Biochemist: The target is an acyl-CoA thioesterase from Sporolactobacillaceae: MSSLTTVQVRFSETDAIGHVNNVSYFIYLEQARVDFIKSLQADREHPDLFLAVVSMTCDFIRQAFFDQVLIIETTVTDIGGKSFTLKHTMKEKQTDDTIAVGQSVVVLLDREKNKAVPLNAGWKEKLRCHQE

The starting nanobody, numbered sequentially along its chain: EVQLVESGGGLVQAGESLRLSCAASGSISSIGAVGWYRQPPGKQREGVAAISRRGSTDYAESVKGRFAISKANAKNTVYLQMNSLRPEDTAVYYCKVFTRRGGYWGQGTQVTVSS

Co-folded model of the target and the binder:
């Protein structure tokens, strides 16, 4: 099971020749991560616990440009004690060309302590449902 | 093969208007999404206005309220109406037609606005 995010490239997200700015790719990956978290149906279980991104990467494979429609598939590639890793595969909708591949490392934090805490069994089970 | 022809540039006085056209010809069934770009003397190219395949428009902040982009699909032509022109609008203006794999550039048309 995978999470899909659709993005239509806007003019302001492109450079002087109409290609997507490198920074804009990270904005698209953020949307994909948000959509993934929502798909887990992992509602707030504790008021002091929240998910935080501690690392993001993006490999740029092909240029994307104004008005293209991109599809981002998000899957889980690793489940640790306090963290999990997402893979984001971005493709152009019409050609199916791979545009970019990104990763996000996410941790569960305690708001009061600003400290990572273990993923419980419920979290791990939900994440495993989206594992490659 | 697709060819793009920009026209409508020239020399005008500040406060006047020009309308640029970008006409597509060749093996193209519809013009699709289009952007207008400009390169002022000694500066880098910058985006000016864009119109999506579905007709929604966007503008650089410096031209909002003065410029209007429109599309005549039956003629495979995109227009840039430029009103209240200023000396800083002086540039070579280019249209780019976006396709599934990249796009095509026009050759450019000079717009010169004198004070």
């Amino acid at each position: 099971m995978s999470s899909l995010t659709t993005v239509q490239v806007r003019f302001s997200e492109t450079d002087a020749i109409g290609h997507v700015n490198n920074v804009s790719y990270f904005i698209y990956l953020e949307q994909a991560r948000v959509d993934f978290i929502k798909s887990l149906q992992a509602d707030r279980e504790h008021p002091d616990l929240f998910l935080a991104v501690v690392s993001m990467t993006c490999d740029f494979i092909r240029q994307a440009f104004f008005d293209q429609v991109l599809i981002i598939e998000t899957t889980v590639t690793d489940i640790g004690g306090k963290s999990f890793t997402l893979k984001h595969t971005m493709k152009e909708k019409q050609t199916d060309d791979t545009i970019a591949v990104g990763q996000s490392v996410v941790v569960l934090l305690d708001r009061e302590k600003n400290k990572a805490v273990p993923l419980n069994a419920g979290w791990k089970e939900k994440l495993r449902c989206h594992q490659e | 093969e697709v060819q793009l022809v920009e026209s409508g540039g020239g020399l005008v006085q500040a406060g006047e208007s020009l309308r640029l056209s970008c006409a597509a010809s060749g093996s193209i069934s519809s013009i699709g999404a289009v952007g207008w770009y400009r390169q002022p003397p000694g500066k880098q190219r910058e985006g000016v206005a864009a119109i999506s395949r579905r007709g929604s428009t966007d503008y650089a902040e410096s031209v909002k309220g003065r410029f209007a982009i429109s599309k005549a699909n039956a003629k495979n032509t995109v227009y840039l109406q430029m009103n209240s022109l200023r000396p800083e609008d002086t540039a070579v203006y280019y249209c780019k037609v976006f396709t599934r794999r990249g796009g095509y550039w026009g050759q450019g048309t000079q717009v010169t606005v004198s004070s």

Structural biologist: Nothing here is measured; every structure and every effect on binding is a computed prediction.

Biochemist: The binder's Ser52, in CDR2, just grazes target Phe66 and Asp67. Would the Ser52→Gln mutant be expected to bind less well than the starting design?

Structural biologist: Yes, far less well, and the model cannot place it on the target with confidence. Glutamine may be too long for the space available.

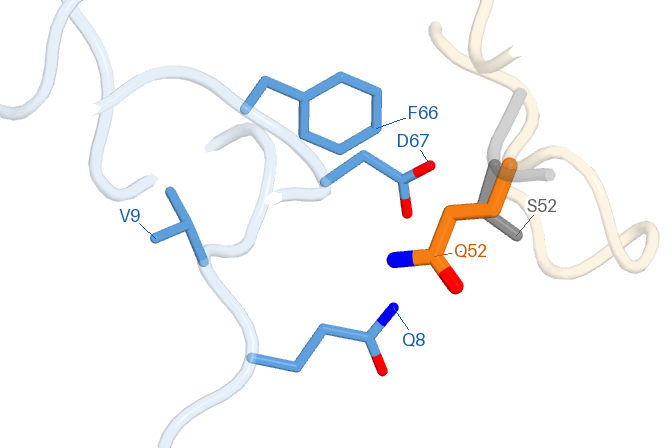
Ser52→Gln near target Phe66 and Asp67, with the old side chain gray, the new one orange and target residues blue. Only one of the repeated predictions is pictured each time, with dashes for its possible hydrogen bonds; only those that persist from model to model count as bonds in the text.

Biochemist: Arg100, in CDR3, hydrogen-bonds to target Gln94 and, through its backbone, to Gln68. Is complex formation predicted to be favoured or disfavoured by Arg100→Tyr?

Structural biologist: Favoured, so this becomes the running best. Tyrosine keeps the backbone bond and lies against target Glu92 and Gln94, while the binder's Arg101 gains contact with target Thr95. A flat, rigid ring probably covers this surface better than a flexible arginine.

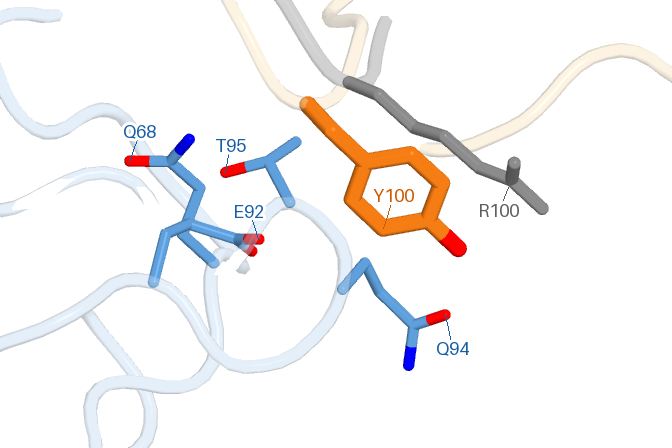
Arg100→Tyr with target Gln68, Glu92, Gln94 and Thr95.

Biochemist: The binder's Ser52 still only brushes target Phe66 and Asp67. Does Ser52→Gly weaken or strengthen predicted binding?

Structural biologist: Neither; it holds about steady, and serine stays. Glycine makes the same faint contacts, suggesting that this site accepts a smaller residue more readily than a larger one.

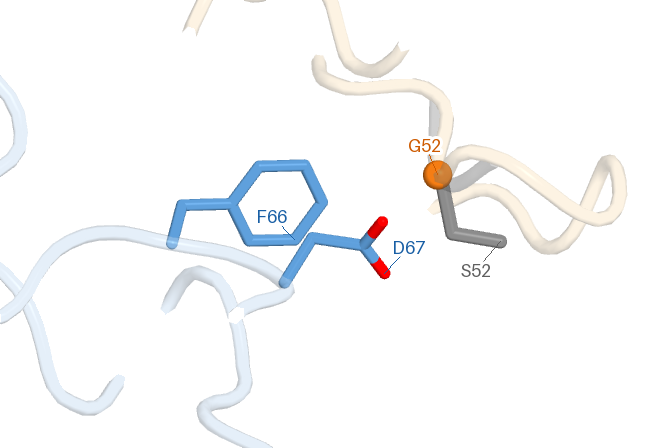
Ser52→Gly beside target Phe66 and Asp67.

Biochemist: Phe98, in CDR3, rests on target Gly18, Phe65 and Phe66. Tell me if Phe98→Thr compromises binding in the model.

Structural biologist: Yes, predicted binding suffers badly, and no reliable arrangement of the complex emerges. Threonine presumably cannot replace the broad nonpolar face that the ring offers the target's phenylalanines.

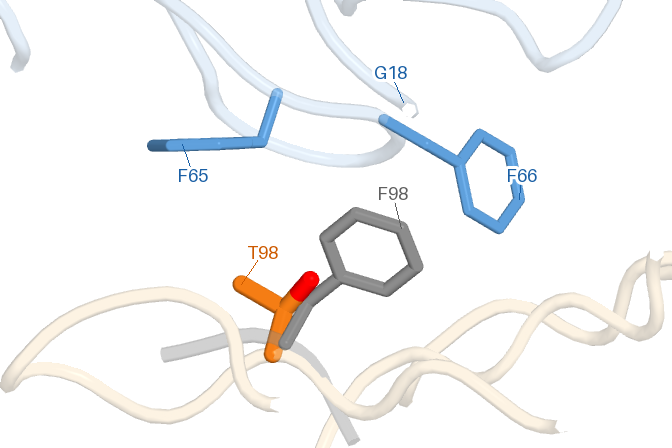
Phe98→Thr with target Gly18, Phe65 and Phe66.

Biochemist: Gly102, also in CDR3, scarcely reaches target Phe65. Is Gly102→Val expected to weaken or strengthen the association?

Structural biologist: It is predicted to do neither, so glycine stays. Valine hardly meets the target's Phe65 either, and its extra nonpolar surface apparently goes unused.

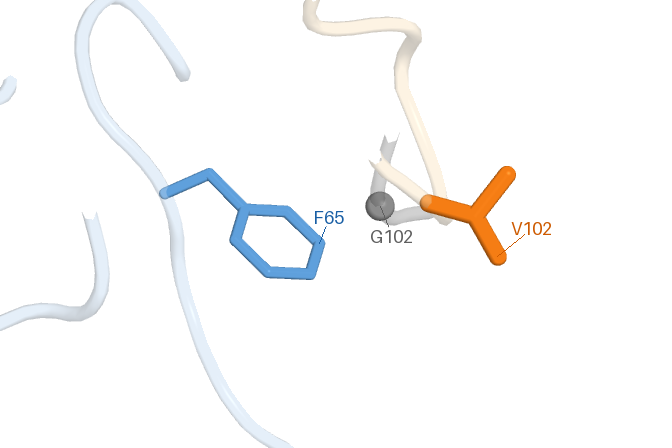
Gly102→Val near target Phe65.

Biochemist: Arg53, in CDR2, makes a salt bridge and hydrogen bonds with target Asp67. Would Arg53→Asn be predicted to bind less well than the running best?

Structural biologist: No, it is predicted to bind better, and it joins Tyr100 in the new running best. Asn53 has no lasting contact with the target, but other residues rearrange. The binder's Ser52 now packs against target Phe66 and hydrogen-bonds to Asp67. Binder Ala33 moves from target Phe66 and Asp67 to Phe65, and binder Tyr37 leaves target Phe11. The benefit seems to come from letting the nanobody settle differently.

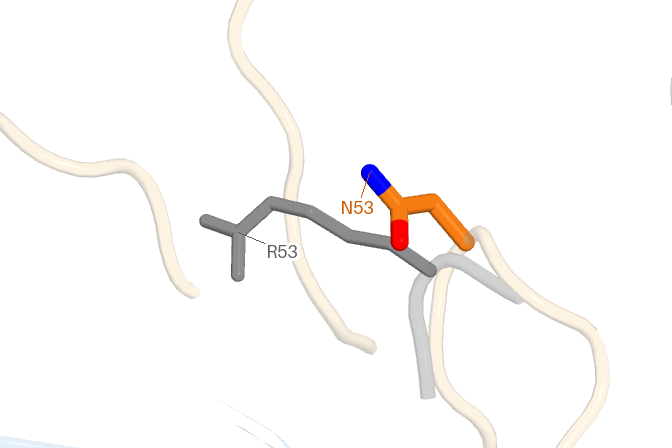
Arg53→Asn, with the old binder overlaid on the new pose and no target residue near enough to draw.

Biochemist: In the running best, the binder's Arg54 forms a salt bridge with target Asp67 and hydrogen-bonds to its backbone. Does the model favour or disfavour complex formation with Arg54→Tyr?

Structural biologist: It strongly disfavours it. Tyrosine finds no stable partner, binder Ala33 slips back to target Phe66 and Asp67, and binder Ser52 loses its packing on target Phe66. Arg54 may anchor the new arrangement in a way that a bulky, neutral ring cannot.

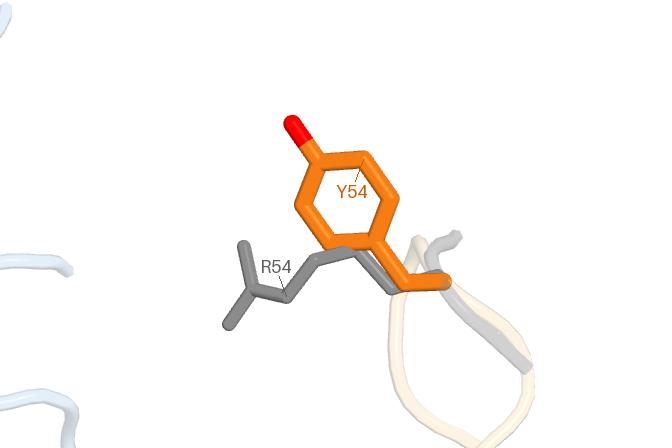
Arg54→Tyr, with the old binder overlaid on the new pose and no target residue within drawing range.

Biochemist: Take that same arginine, paired with target Asp67. Does Arg54→Lys weaken or strengthen computed binding?

Structural biologist: Neither; the prediction is about level, and arginine stays. Lysine loses the salt bridge but keeps the bond to the backbone of target Asp67, while binder Ser56 gains contact with target Phe66. A long, positive hydrogen-bond donor seems sufficient.

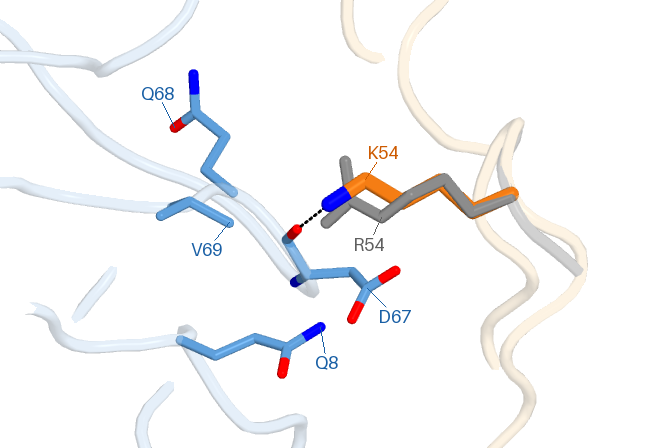
Arg54→Lys with target Gln8, Asp67, Gln68 and Val69.

Biochemist: The binder's Tyr100 now lies against target Phe65, Gln68, Glu92 and Thr95, and hydrogen-bonds to Gln94. Tell me if Tyr100→Gly is expected to compromise binding.

Structural biologist: Yes, predicted binding is weaker. Only a glancing contact with target Phe65 survives. Losing the ring's coverage is the likely cause, and glycine may also loosen the loop.

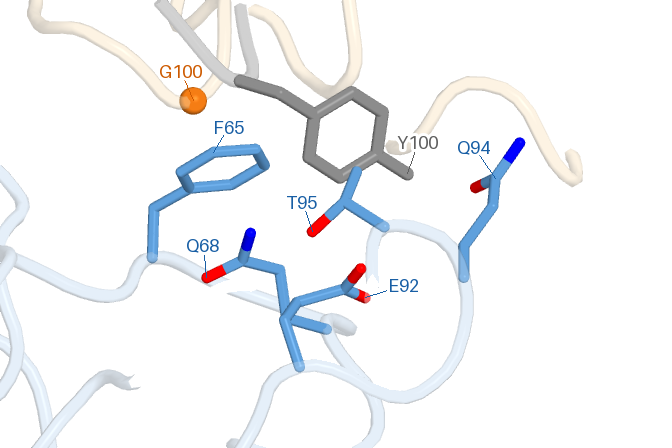
Tyr100→Gly with target Phe65, Gln68, Glu92, Gln94 and Thr95.

Biochemist: Asp58, in CDR2, sits against target Phe11 and Phe66. Does Asp58→Val weaken or strengthen the modelled association?

Structural biologist: It is predicted to weaken it greatly. Valine touches both rings too, so the local contacts don't explain the loss. Elsewhere, binder Ser52 parts from target Phe66 and binder Tyr100 from target Gln68, hinting at a wider disturbance. Aromatic neighbours do not guarantee that a hydrophobic replacement helps.

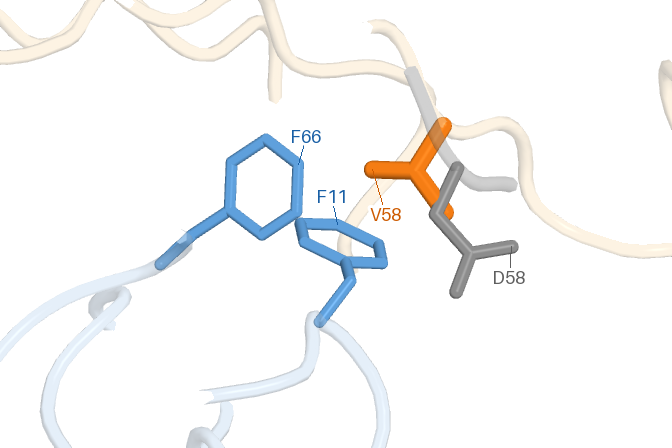
Asp58→Val beside target Phe11 and Phe66.

Biochemist: The binder's Phe98 currently contacts target Gly18, His19 and Phe65. Would Phe98→Tyr be expected to bind less well than the running best?

Structural biologist: Yes, much less well in the prediction. The ring keeps target Gly18 and Phe65 but loses His19. Binder Tyr37 shifts from target Ala16 and Ile17 to Phe11, and binder Ser52 comes off target Phe66. The site probably wants a nonpolar ring and has no place for an added hydroxyl.

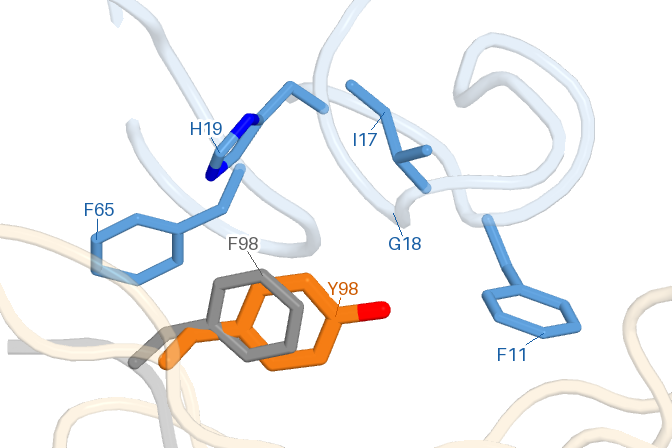
Phe98→Tyr with target Phe11, Ile17, Gly18, His19 and Phe65.

Biochemist: Gly32, in CDR1, skims target Phe65. Is complex formation predicted to be favoured or disfavoured by Gly32→Gln?

Structural biologist: Neither; it is essentially unaffected, so glycine stays. Glutamine does pack against target Phe65, but binder Phe98 loses target His19 and binder Tyr100 loses target Gln68. The gain and losses may cancel.

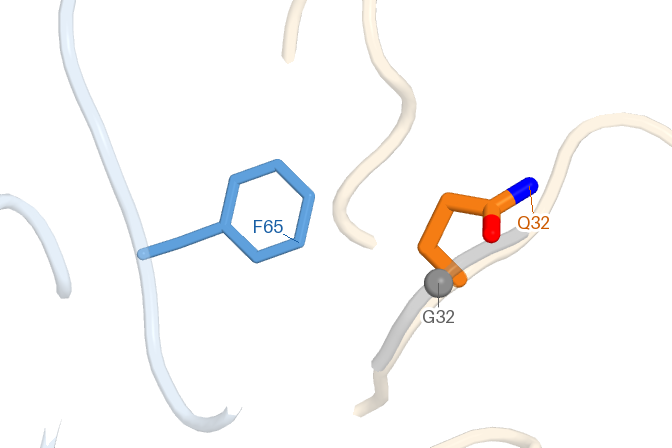
Gly32→Gln beside target Phe65.

Biochemist: Thr99, in CDR3, has only a marginal contact with target Phe65. Does Thr99→Ser weaken or strengthen predicted binding?

Structural biologist: It weakens it, although serine keeps that marginal contact. Binder Ala33 returns to target Phe66 and Asp67, binder Tyr37 trades target Gly18 for Phe11, and binder Ser52 loses its packing on target Phe66. Threonine's branched side chain may brace the loop between the binder's Phe98 and Tyr100.

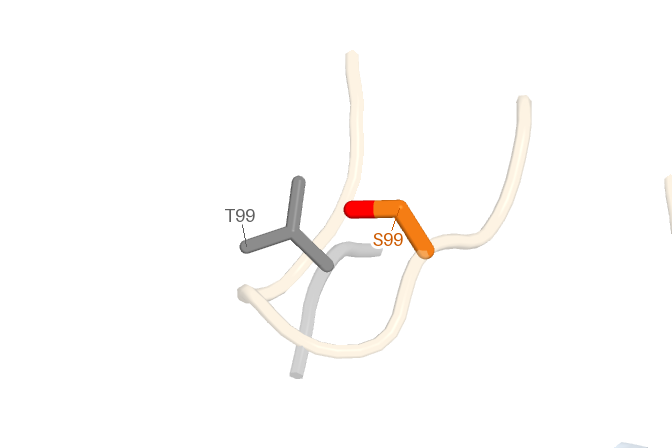
Thr99→Ser, with no target residue close enough to show.

Biochemist: The binder's Ser52 now nestles against target Phe66 and Asp67, hydrogen-bonding to the latter. Tell me if Ser52→Thr compromises modelled binding.

Structural biologist: Yes, severely, and the prediction yields no trustworthy placement. Threonine retains a hydroxyl, so its extra methyl is the likely problem. That fits the earlier mutants, where glycine is tolerated and glutamine is not.

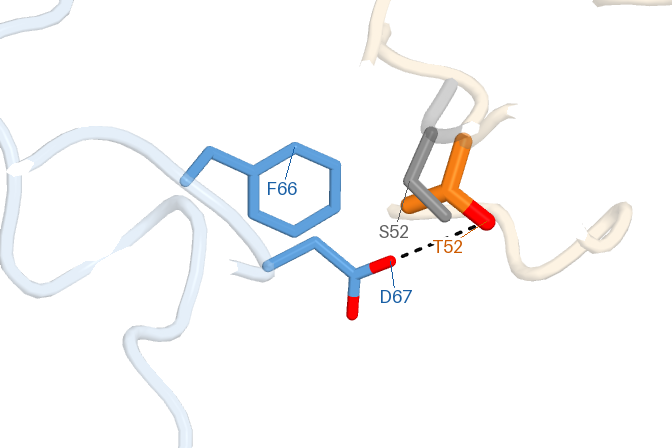
Ser52→Thr beside target Phe66 and Asp67.

Biochemist: Ala33, in CDR1, presses on target Phe65. Is Ala33→Ile expected to weaken or strengthen the association?

Structural biologist: The predicted association is far weaker, and the model cannot settle on how the proteins meet. Isoleucine probably crowds the target's Phe65 and Phe66.

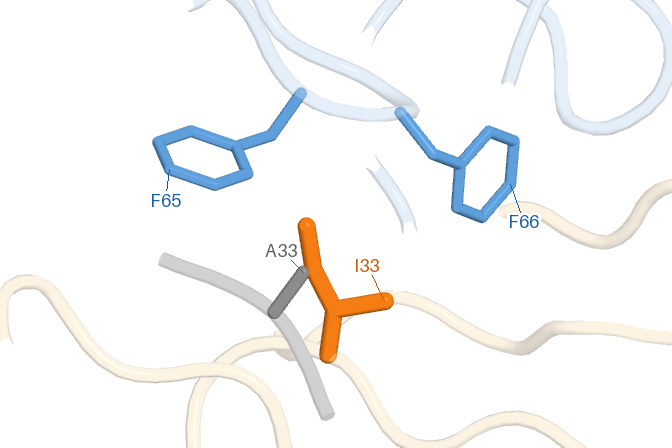
Ala33→Ile next to target Phe65 and Phe66.

Biochemist: Consider that alanine against target Phe65 again. Would Ala33→Gly be predicted to bind less well than the running best?

Structural biologist: Yes, far less well. Glycine hardly reaches target Phe65, and binder Ser52 loses its packing on target Phe66. With both larger and smaller residues faring poorly, the space seems suited to a single methyl group.

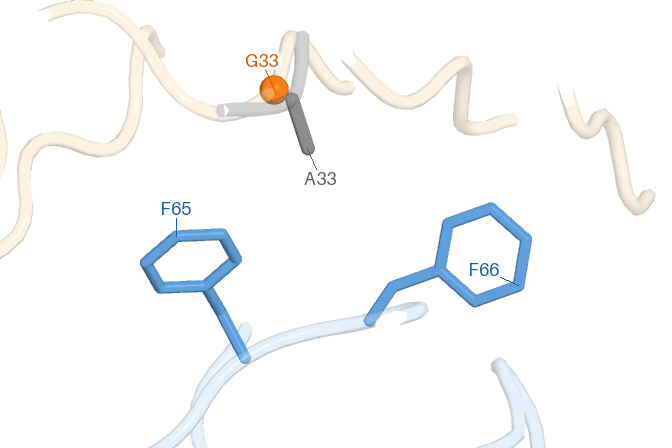
Ala33→Gly next to target Phe65 and Phe66.

Biochemist: Phe98→Thr comes up again, now with Asn53 present and the binder's ring on target Gly18, His19 and Phe65. Is predicted complex formation favoured or disfavoured?

Structural biologist: Heavily disfavoured, again with no dependable model of the complex. The rearranged interface appears to need that ring just as the earlier one does.

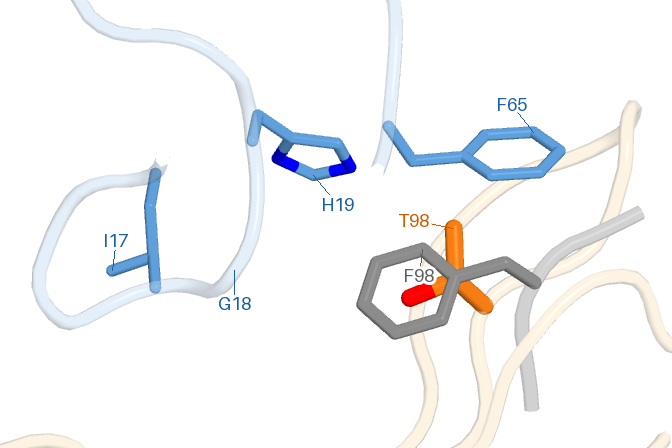
Phe98→Thr with target Ile17, Gly18, His19 and Phe65.

Biochemist: The binder's Arg54 holds target Asp67 by its side chain and backbone. Does Arg54→Asp weaken or strengthen computed binding?

Structural biologist: Predicted binding weakens. Aspartate loses both interactions and only brushes target Gln8, while binder Ala33 and Ser52 shift as they do with Tyr54. Repulsion from target Asp67 may contribute, but neutral tyrosine fares worse still, so losing the anchor is the likelier common cause.

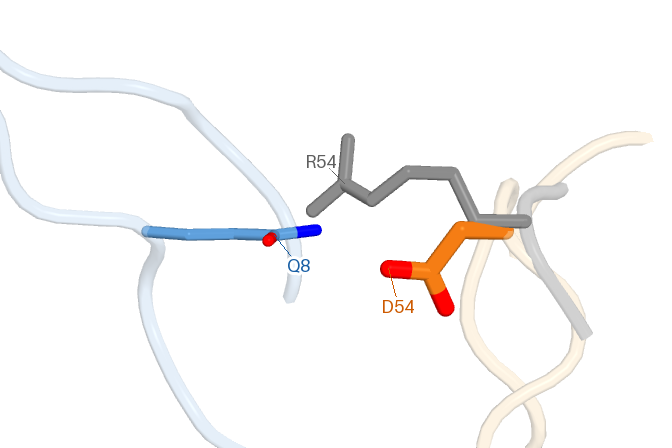
Arg54→Asp near target Gln8, with the old binder overlaid on the new pose.

Biochemist: Which design is best overall?

Structural biologist: The one carrying Arg53→Asn and Arg100→Tyr. It is predicted to bind better than the start, with moderate confidence in the modelled interface.

Its sequence is: EVQLVESGGGLVQAGESLRLSCAASGSISSIGAVGWYRQPPGKQREGVAAISNRGSTDYAESVKGRFAISKANAKNTVYLQMNSLRPEDTAVYYCKVFTYRGGYWGQGTQVTVSS

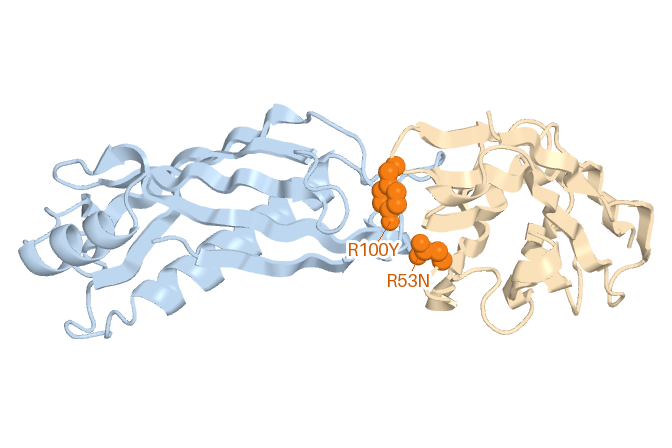
The whole final complex, with the target pale blue, the binder pale orange and side chains that differ from the start as orange spheres.

Biochemist: What does this target want from a binder?

Structural biologist: The predictions favour a close fit around target Phe65, Phe66 and Asp67. On the binder, that means phenylalanine at 98, alanine at 33 and a very small residue at 52, where serine can hydrogen-bond to target Asp67. They favour arginine or lysine at 54 to reach that aspartate's backbone, asparagine over arginine at 53, and tyrosine at 100 to cover the patch around target Gln68, Glu92 and Gln94.

Binder Tyr37, Lys96 and Trp105 meet the target's loop around Ile17, and binder Ala50 and Ser56 meet target Phe66 and Asp67 respectively, but no mutant probes them. Binder positions 32 and 102 accept the replacements tried without predicted gain.

The predictions argue against added bulk at binder positions 33 and 52, glycine at 33 or 100, and tyrosine or aspartate at 54. They also favour leaving the binder's Asp58, Phe98 and Thr99 alone, since even one added hydroxyl at 98 or one missing methyl at 99 costs predicted affinity.